The starting design is a 63-residue minibinder that lays two helices against a bacterial DUF721 domain-containing protein.

Target sequence: MSFDFVPLHSLLPKIIRKKELEPQFTGALMCHHFRKIVLDLWGEEALSFVCPISFKKGVLHVEVSTSAWAQQLEFKKRFLEEQLSVLCPSHAIQKWFIRINSTLSRPQNPFST

Starting binder sequence: SISEDLKILREARKALKKFKKEFKKFAKKNGLENDKEAKEIMEDADFLEVQIEILIEFLKKMQ

A model of the two together, with the target as the first chain:
Amino acid sequence: MSFDFVPLHSLLPKIIRKKELEPQFTGALMCHHFRKIVLDLWGEEALSFVCPISFKKGVLHVEVSTSAWAQQLEFKKRFLEEQLSVLCPSHAIQKWFIRINSTLSRPQNPFST
Amino acid sequence: SISEDLKILREARKALKKFKKEFKKFAKKNGLENDKEAKEIMEDADFLEVQIEILIEFLKKMQ
Repeated sequence: MSFDFVPLHSLLPKIIRKKELEPQFTGALMCHHFRKIVLDLWGEEALSFVCPISFKKGVLHVEVSTSAWAQQLEFKKRFLEEQLSVLCPSHAIQKWFIRINSTLSRPQNPFST
Repeated sequence: SISEDLKILREARKALKKFKKEFKKFAKKNGLENDKEAKEIMEDADFLEVQIEILIEFLKKMQ
């Protein structure tokens, strides 16, 4: 029973470089990992209240629904940085930009489809 | 071309999803669900799948 990941590990970086997508790809991947850690820490409901917006040039932009959530992030900053450094070792967070957006927790209009 | 890259990535995604499904069955059947090496294989497969999905979405927008 063997599946060889080596061709995929070499192929993906080649496509990313050829299409000049490295910054966008890095940002998307960082946000993906951030969402996974939030899910692990606080459960799926937390994803409605803590939203990674972008990661660019070492700055992680995050929107939170309340000041209480901003405080929760501040308490977990070191843990989040440590976990993300393992998952994305070449892309350290140099600065956080956390913005409160009270509309994040509002339900979407179910009738606007 | 973007179209060729998308075809390759979609085929890789399909093969990886099939591998994950079969490997989960193999691990469950053989009592390896908590085995360190088996977990590492699934983690590597999951990580590759995420990267493929991200790249497919970017390339679709570039068409």

The binder's second helix supplies most of the interface, running from target Phe5 and His9, past Leu12 and Phe25, to Leu21. Its first helix covers the target's N-terminal residues and forms a salt bridge from binder Asp5 to target Lys19. All structures and binding effects here come from computation, not laboratory measurement. Each variant is compared with its parent, the best design up to that point.

## Leu48Thr

With Leu48Thr, predicted binding gets worse. Leucine sits against target Phe5, Leu8 and His9, whereas the variant cannot be placed reliably. Threonine is probably too short and polar for this largely oily site. The parent stays.

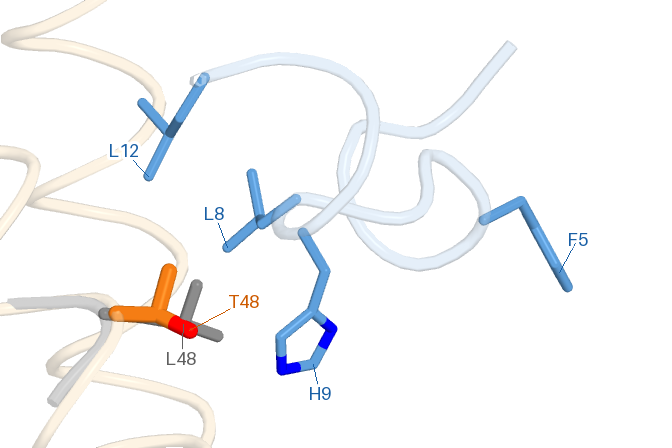
Leu48Thr beside target Phe5, Leu8, His9 and Leu12, with the old side chain gray, the new one orange and target residues blue. Throughout, dashed lines are the polar contacts of just the one model drawn; the text counts only contacts that most of the models share.

## Glu57Phe

Next is Glu57Phe, and predicted affinity improves greatly. Glutamate has no lasting contact, but phenylalanine meets Asn109, Phe111 and Ser112 in the target's C-terminal loop. Binder Glu53 and Ile54 also gain Phe111, and binder Phe58 gains target Leu21. The ring appears to recruit the loop into the interface. This becomes the parent.

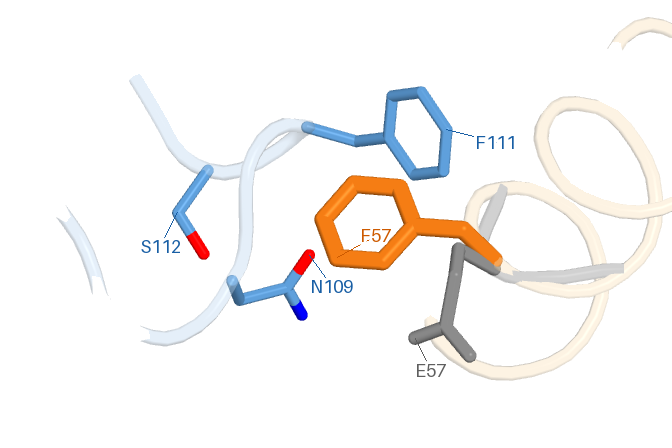
Glu57Phe with target Asn109, Phe111 and Ser112.

## Leu16Phe and Ile41Ala

The predicted effect of Leu16Phe with Ile41Ala is a large reduction in binding. In the parent, Leu16 rests on target Phe5 and Ile41 grazes it; the variant has no dependable placement. Crowding at 16 or lost bulk at 41 could be responsible. Both changes are dropped.

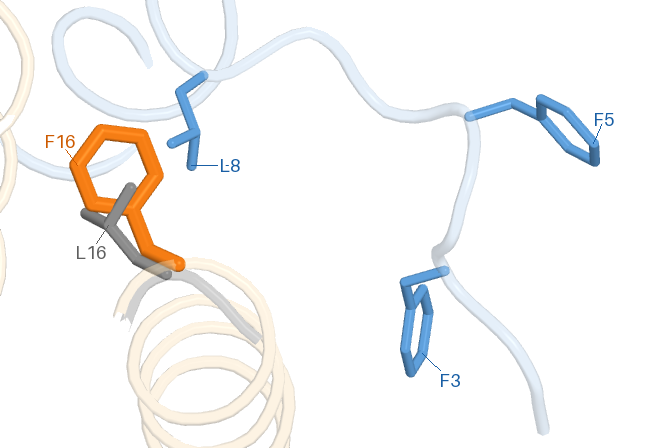
Leu16Phe near target Phe3, Phe5 and Leu8.

## Glu22Asp and Asp44Glu

Introduced together, Glu22Asp and Asp44Glu preserve modelled binding. Asp22 sits more firmly against target Met1, while Glu44 keeps the aspartate's contact with target Phe5 and hydrogen bond to His9. Both changes retain the charge, which may explain the tolerance. The parent stays.

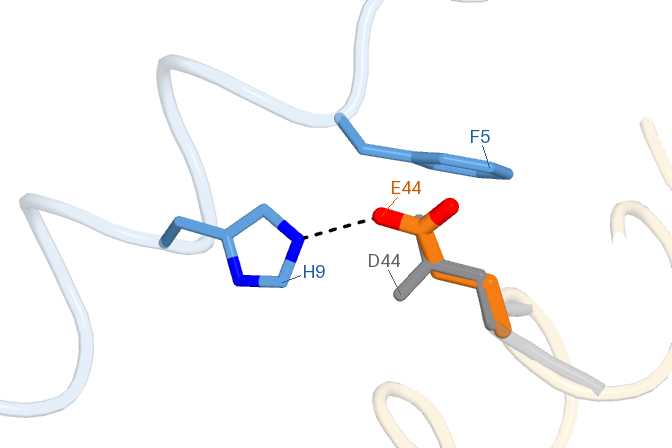
Asp44Glu with target Phe5 and His9.

## Phe26Met and Phe58Trp

Adding Phe26Met and Phe58Trp should make binding little different. Position 26 has no persistent target contact with either side chain here. Tryptophan keeps target Leu21 and Gln24, trades Ala28 for Ser112 and Thr113, and hydrogen-bonds to the backbone of Phe111. A larger ring evidently fits, but the pair is not kept.

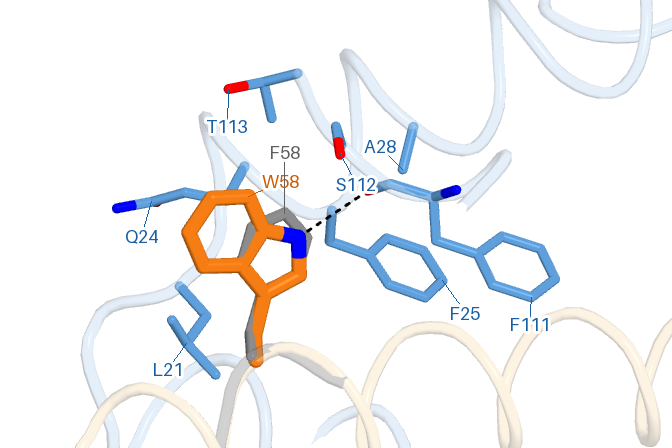
Phe58Trp among target Leu21, Gln24, Ala28 and Phe111 to Thr113.

## Phe47Asn

When it comes to Phe47Asn, predicted binding gets better. Phenylalanine lies against target Leu29 and His33, while asparagine only brushes His33. The contacts do not explain the gain, though a small polar residue may suit this spot better than a bulky ring. Asn47 is carried forward.

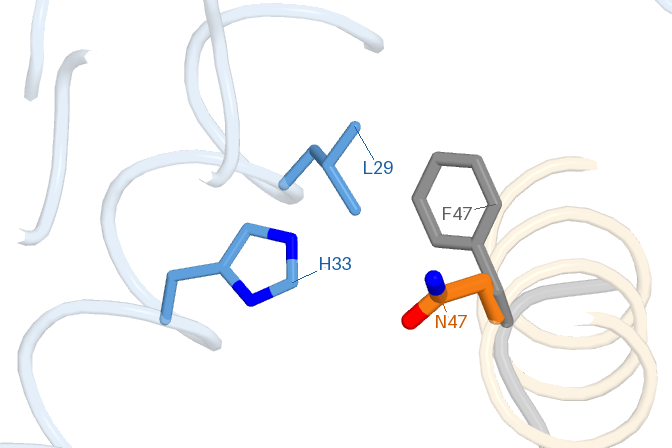
Phe47Asn beside target Leu29 and His33.

## Ile2Thr and Asp44Glu

Ile2Thr comes with Asp44Glu, and predicted affinity improves. Threonine turns a glancing contact with target Lys19 into a hydrogen bond, and Glu44 retains target Phe5 and His9. Binder Asp5 gains a salt bridge to target Lys18, while binder Ile41 gains target Phe5 and binder Leu16 loses it. The new polar bonds plausibly help, but neither change is tested alone. Both enter the parent.

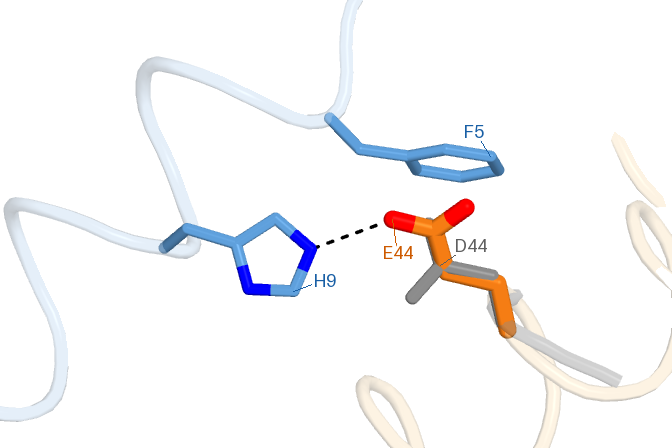
Asp44Glu next to target Phe5 and His9.

## Ala12Gln and Leu55Phe

The computed effect of Ala12Gln with Leu55Phe is much weaker binding. The parent's Ala12 skims target Leu8, and its Leu55 nestles among target Leu12, Ile16 and Phe25. The variant's position is uncertain. A ring may overfill the site at 55, or glutamine may sit poorly beside a leucine. Neither is kept.

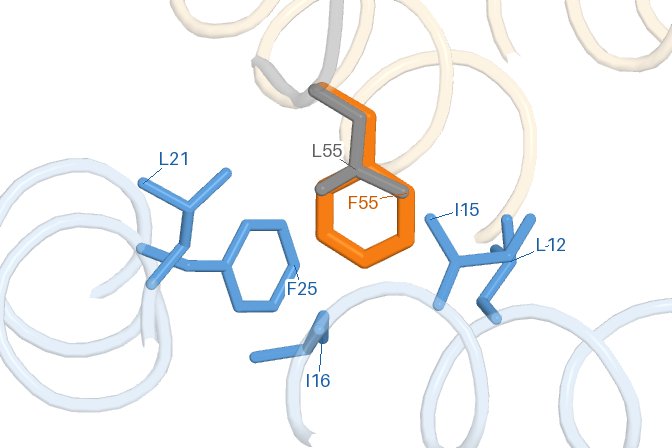
Leu55Phe among target Leu12, Ile15, Ile16, Leu21 and Phe25.

## Asp5Gln and Phe58Gln

Built into the parent, Asp5Gln and Phe58Gln greatly loosen predicted binding. Binder Asp5 touches target Ile15 and pairs with Lys18 and Lys19; binder Phe58 covers target Leu21, Gln24 and Ala28. No reliable complex emerges for the variant. Losing either the charge or the ring could account for this, and the parent stays.

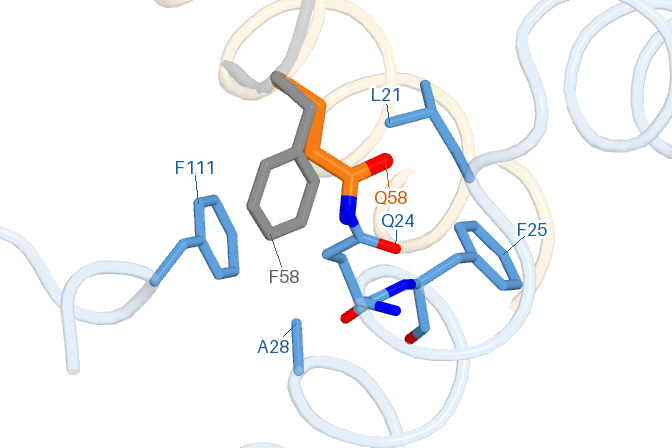
Phe58Gln, laid onto the earlier design's pose, with target Leu21, Gln24, Phe25, Ala28 and Phe111.

## Asp5Ala and Ile54Val

Adding Asp5Ala and Ile54Val should make binding far weaker. Alanine cannot form the aspartate's salt bridges, and valine shortens a side chain that links target Phe25, Ala28 and Leu29 with Phe111. The variant's placement is unresolved, and the pair is dropped. Both variants lacking Asp5 fare badly, suggesting its charge matters, although each carries a second change.

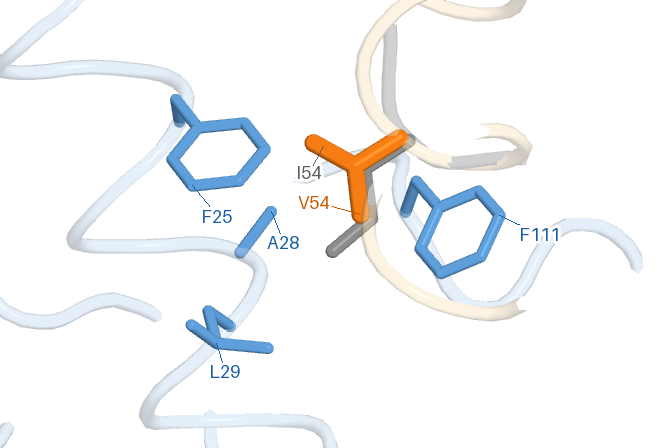
Ile54Val, laid onto the earlier design's pose, with target Phe25, Ala28, Leu29 and Phe111.

## Phe57Ala

With Phe57Ala, predicted binding gets much worse. Alanine holds none of target Asn109, Phe111 or Ser112, and binder Glu53 and Ile54 lose Phe111 too. Binder Phe26 also leaves target Met1, while Leu55 gains target Ile15. This single change supports the idea that the ring secures the C-terminal loop. Phe57 stays.

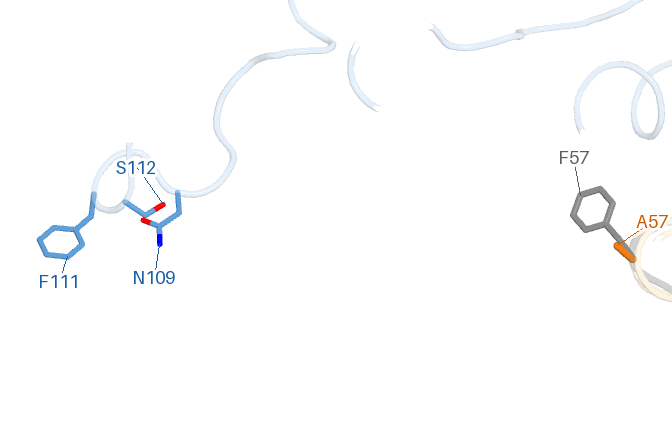
Phe57Ala with target Asn109, Phe111 and Ser112.

## Phe23His and Ile41Thr

Next are Phe23His and Ile41Thr, and predicted affinity improves. Histidine touches target Met1 more lightly than phenylalanine does, and threonine keeps the isoleucine's contact with target Phe5. Both changes add polarity near the target's N-terminus, but the contacts offer no clear reason for the gain. This becomes the parent.

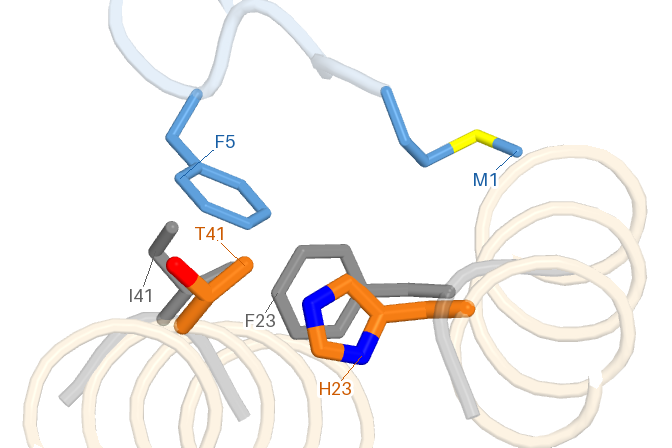
Ile41Thr and Phe23His with target Met1 and Phe5.

## Ala12Ile and Phe26Asp

The predicted effect of Ala12Ile with Phe26Asp is about neutral. Isoleucine makes fuller contact with target Leu8, while aspartate retains only a slight touch on target Met1. Binder Ile52 loses Leu8 and binder Leu55 gains target Ile15, so gains and losses may cancel. The parent stays.

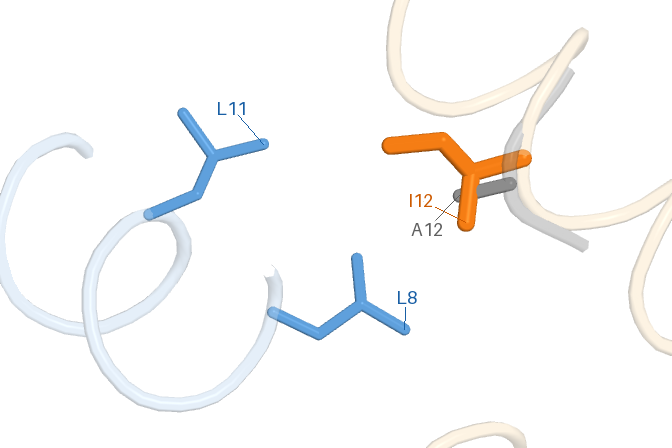
Ala12Ile beside target Leu8 and Leu11.

## Ala15Arg and Glu43Met

Introduced together, Ala15Arg and Glu43Met maintain modelled binding. Alanine rests against target Phe3, which arginine merely grazes, and position 43 makes no regular target contact before or after. Both positions seem peripheral, and neither change is kept.

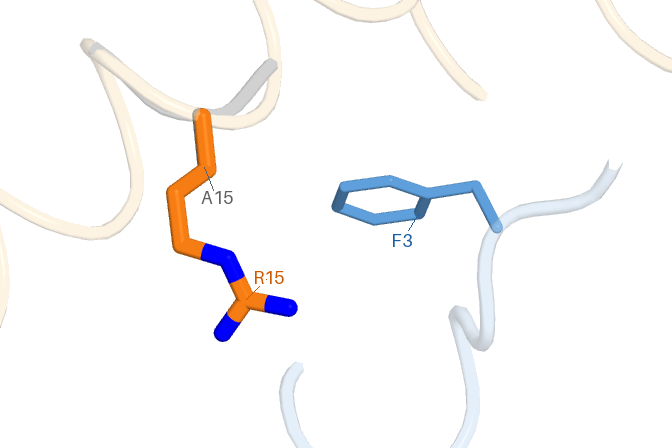
Ala15Arg beside target Phe3.

## Leu48Ala and Leu55Met

Adding Leu48Ala and Leu55Met should make binding much weaker. Alanine keeps target Phe5 but loses Leu8 and His9; methionine keeps target Ile16 and Phe25 but trades Leu12 for Ile15. Binder Thr41 loses target Phe5, while Leu59 gains Ile15. A gap at 48 would fit the Leu48Thr result, though methionine may contribute. Both leucines stay.

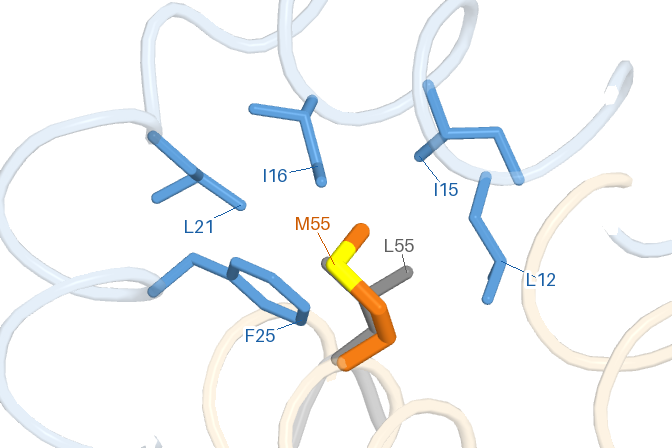
Leu55Met among target Leu12, Ile15, Ile16, Leu21 and Phe25.

## Leu48Gln

When it comes to Leu48Gln, predicted binding gets worse. Glutamine keeps target Leu8 and hydrogen-bonds to His9, but it loses target Phe5, as does binder Thr41. The new bond apparently cannot replace leucine's hydrophobic fit. The parent stays.

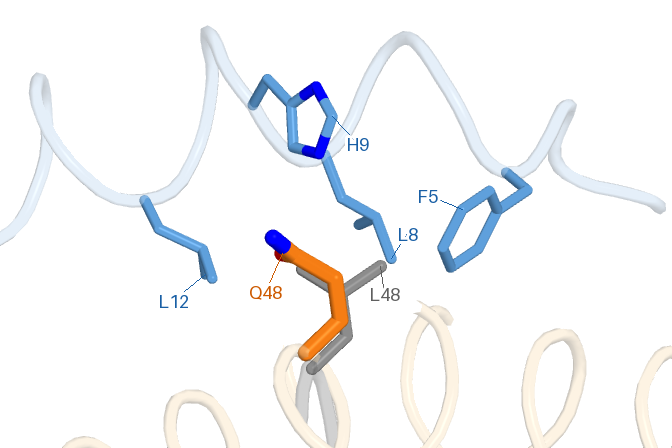
Leu48Gln with target Phe5, Leu8, His9 and Leu12.

## Ala15Lys

Next is Ala15Lys, and predicted affinity holds about level. Alanine's contact with target Phe3 fades to a light touch. The flexible lysine can probably turn its charge toward solvent at little cost. It is not carried forward.

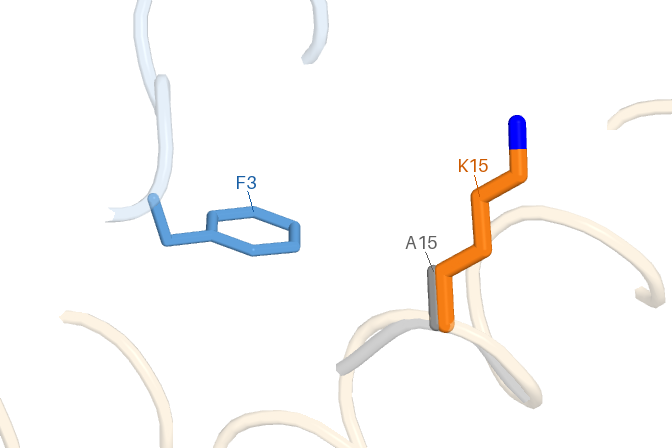
Ala15Lys beside target Phe3.

## Leu6Ile and Ala12Ile

The computed effect of Leu6Ile with Ala12Ile is roughly neutral. Position 6 has no sustained target contact either way. Binder Ile12 again gains target Leu8 as Ile52 loses it, and binder Leu55 shifts from target Leu12 and Phe25 toward Ile15. The extra bulk seems only to redistribute the packing. The parent stays.

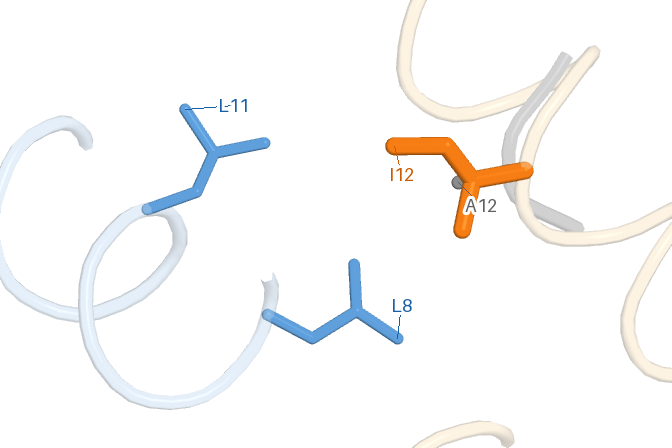
Ala12Ile near target Leu8 and Leu11.

## Ala15Arg

Built into the parent alone, Ala15Arg preserves predicted binding. Like lysine, arginine only skims target Phe3, where alanine makes closer contact. That contact appears dispensable, and the change is not kept.

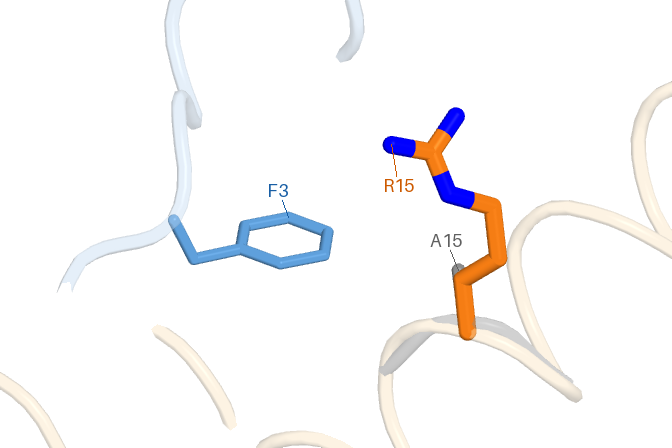
Ala15Arg next to target Phe3.

## The resulting design

The best design overall is the Phe23His and Ile41Thr variant, which also carries Ile2Thr, Asp44Glu, Phe47Asn and Glu57Phe. It is predicted to bind far better than the starting design, with a confidently modelled interface.

Final binder sequence: STSEDLKILREARKALKKFKKEHKKFAKKNGLENDKEAKETMEEADNLEVQIEILIFFLKKMQ

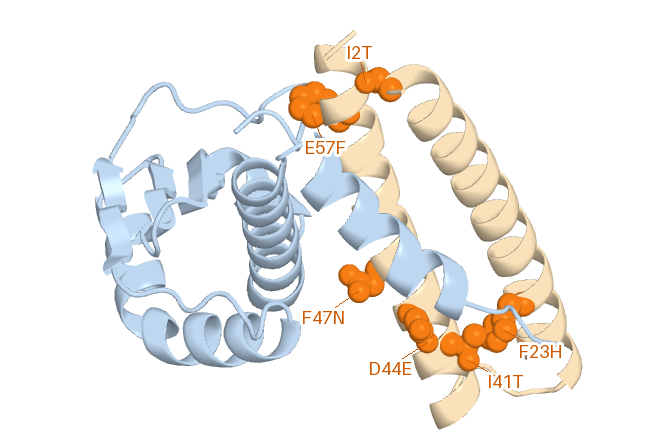
The whole final complex, with the target pale blue, the binder pale orange and side chains that differ from the start as orange spheres.

## What this target wants

The predictions most clearly favor phenylalanine at binder position 57, engaging the target's Phe111 loop, and leucine at 48, against target Phe5, Leu8 and His9. Glutamate or alanine at 57 and threonine or glutamine at 48 all weaken predicted binding.

Paired changes give less certain support for keeping binder Leu16, Ile54 and Leu55 against the target's hydrophobic face, an aromatic ring at 58 near target Leu21, and a negative charge at 5 facing target Lys18 and Lys19. Resizing those aliphatic side chains or removing that ring or charge is best avoided.

Around this core, the predictions favor asparagine over phenylalanine at binder position 47. They also favor Thr2, bonded to target Lys19, together with Glu44, bonded to target His9, and His23 together with Thr41. Binder positions 15 and 26 tolerate quite different side chains, and isoleucine at 12 brings no evident benefit.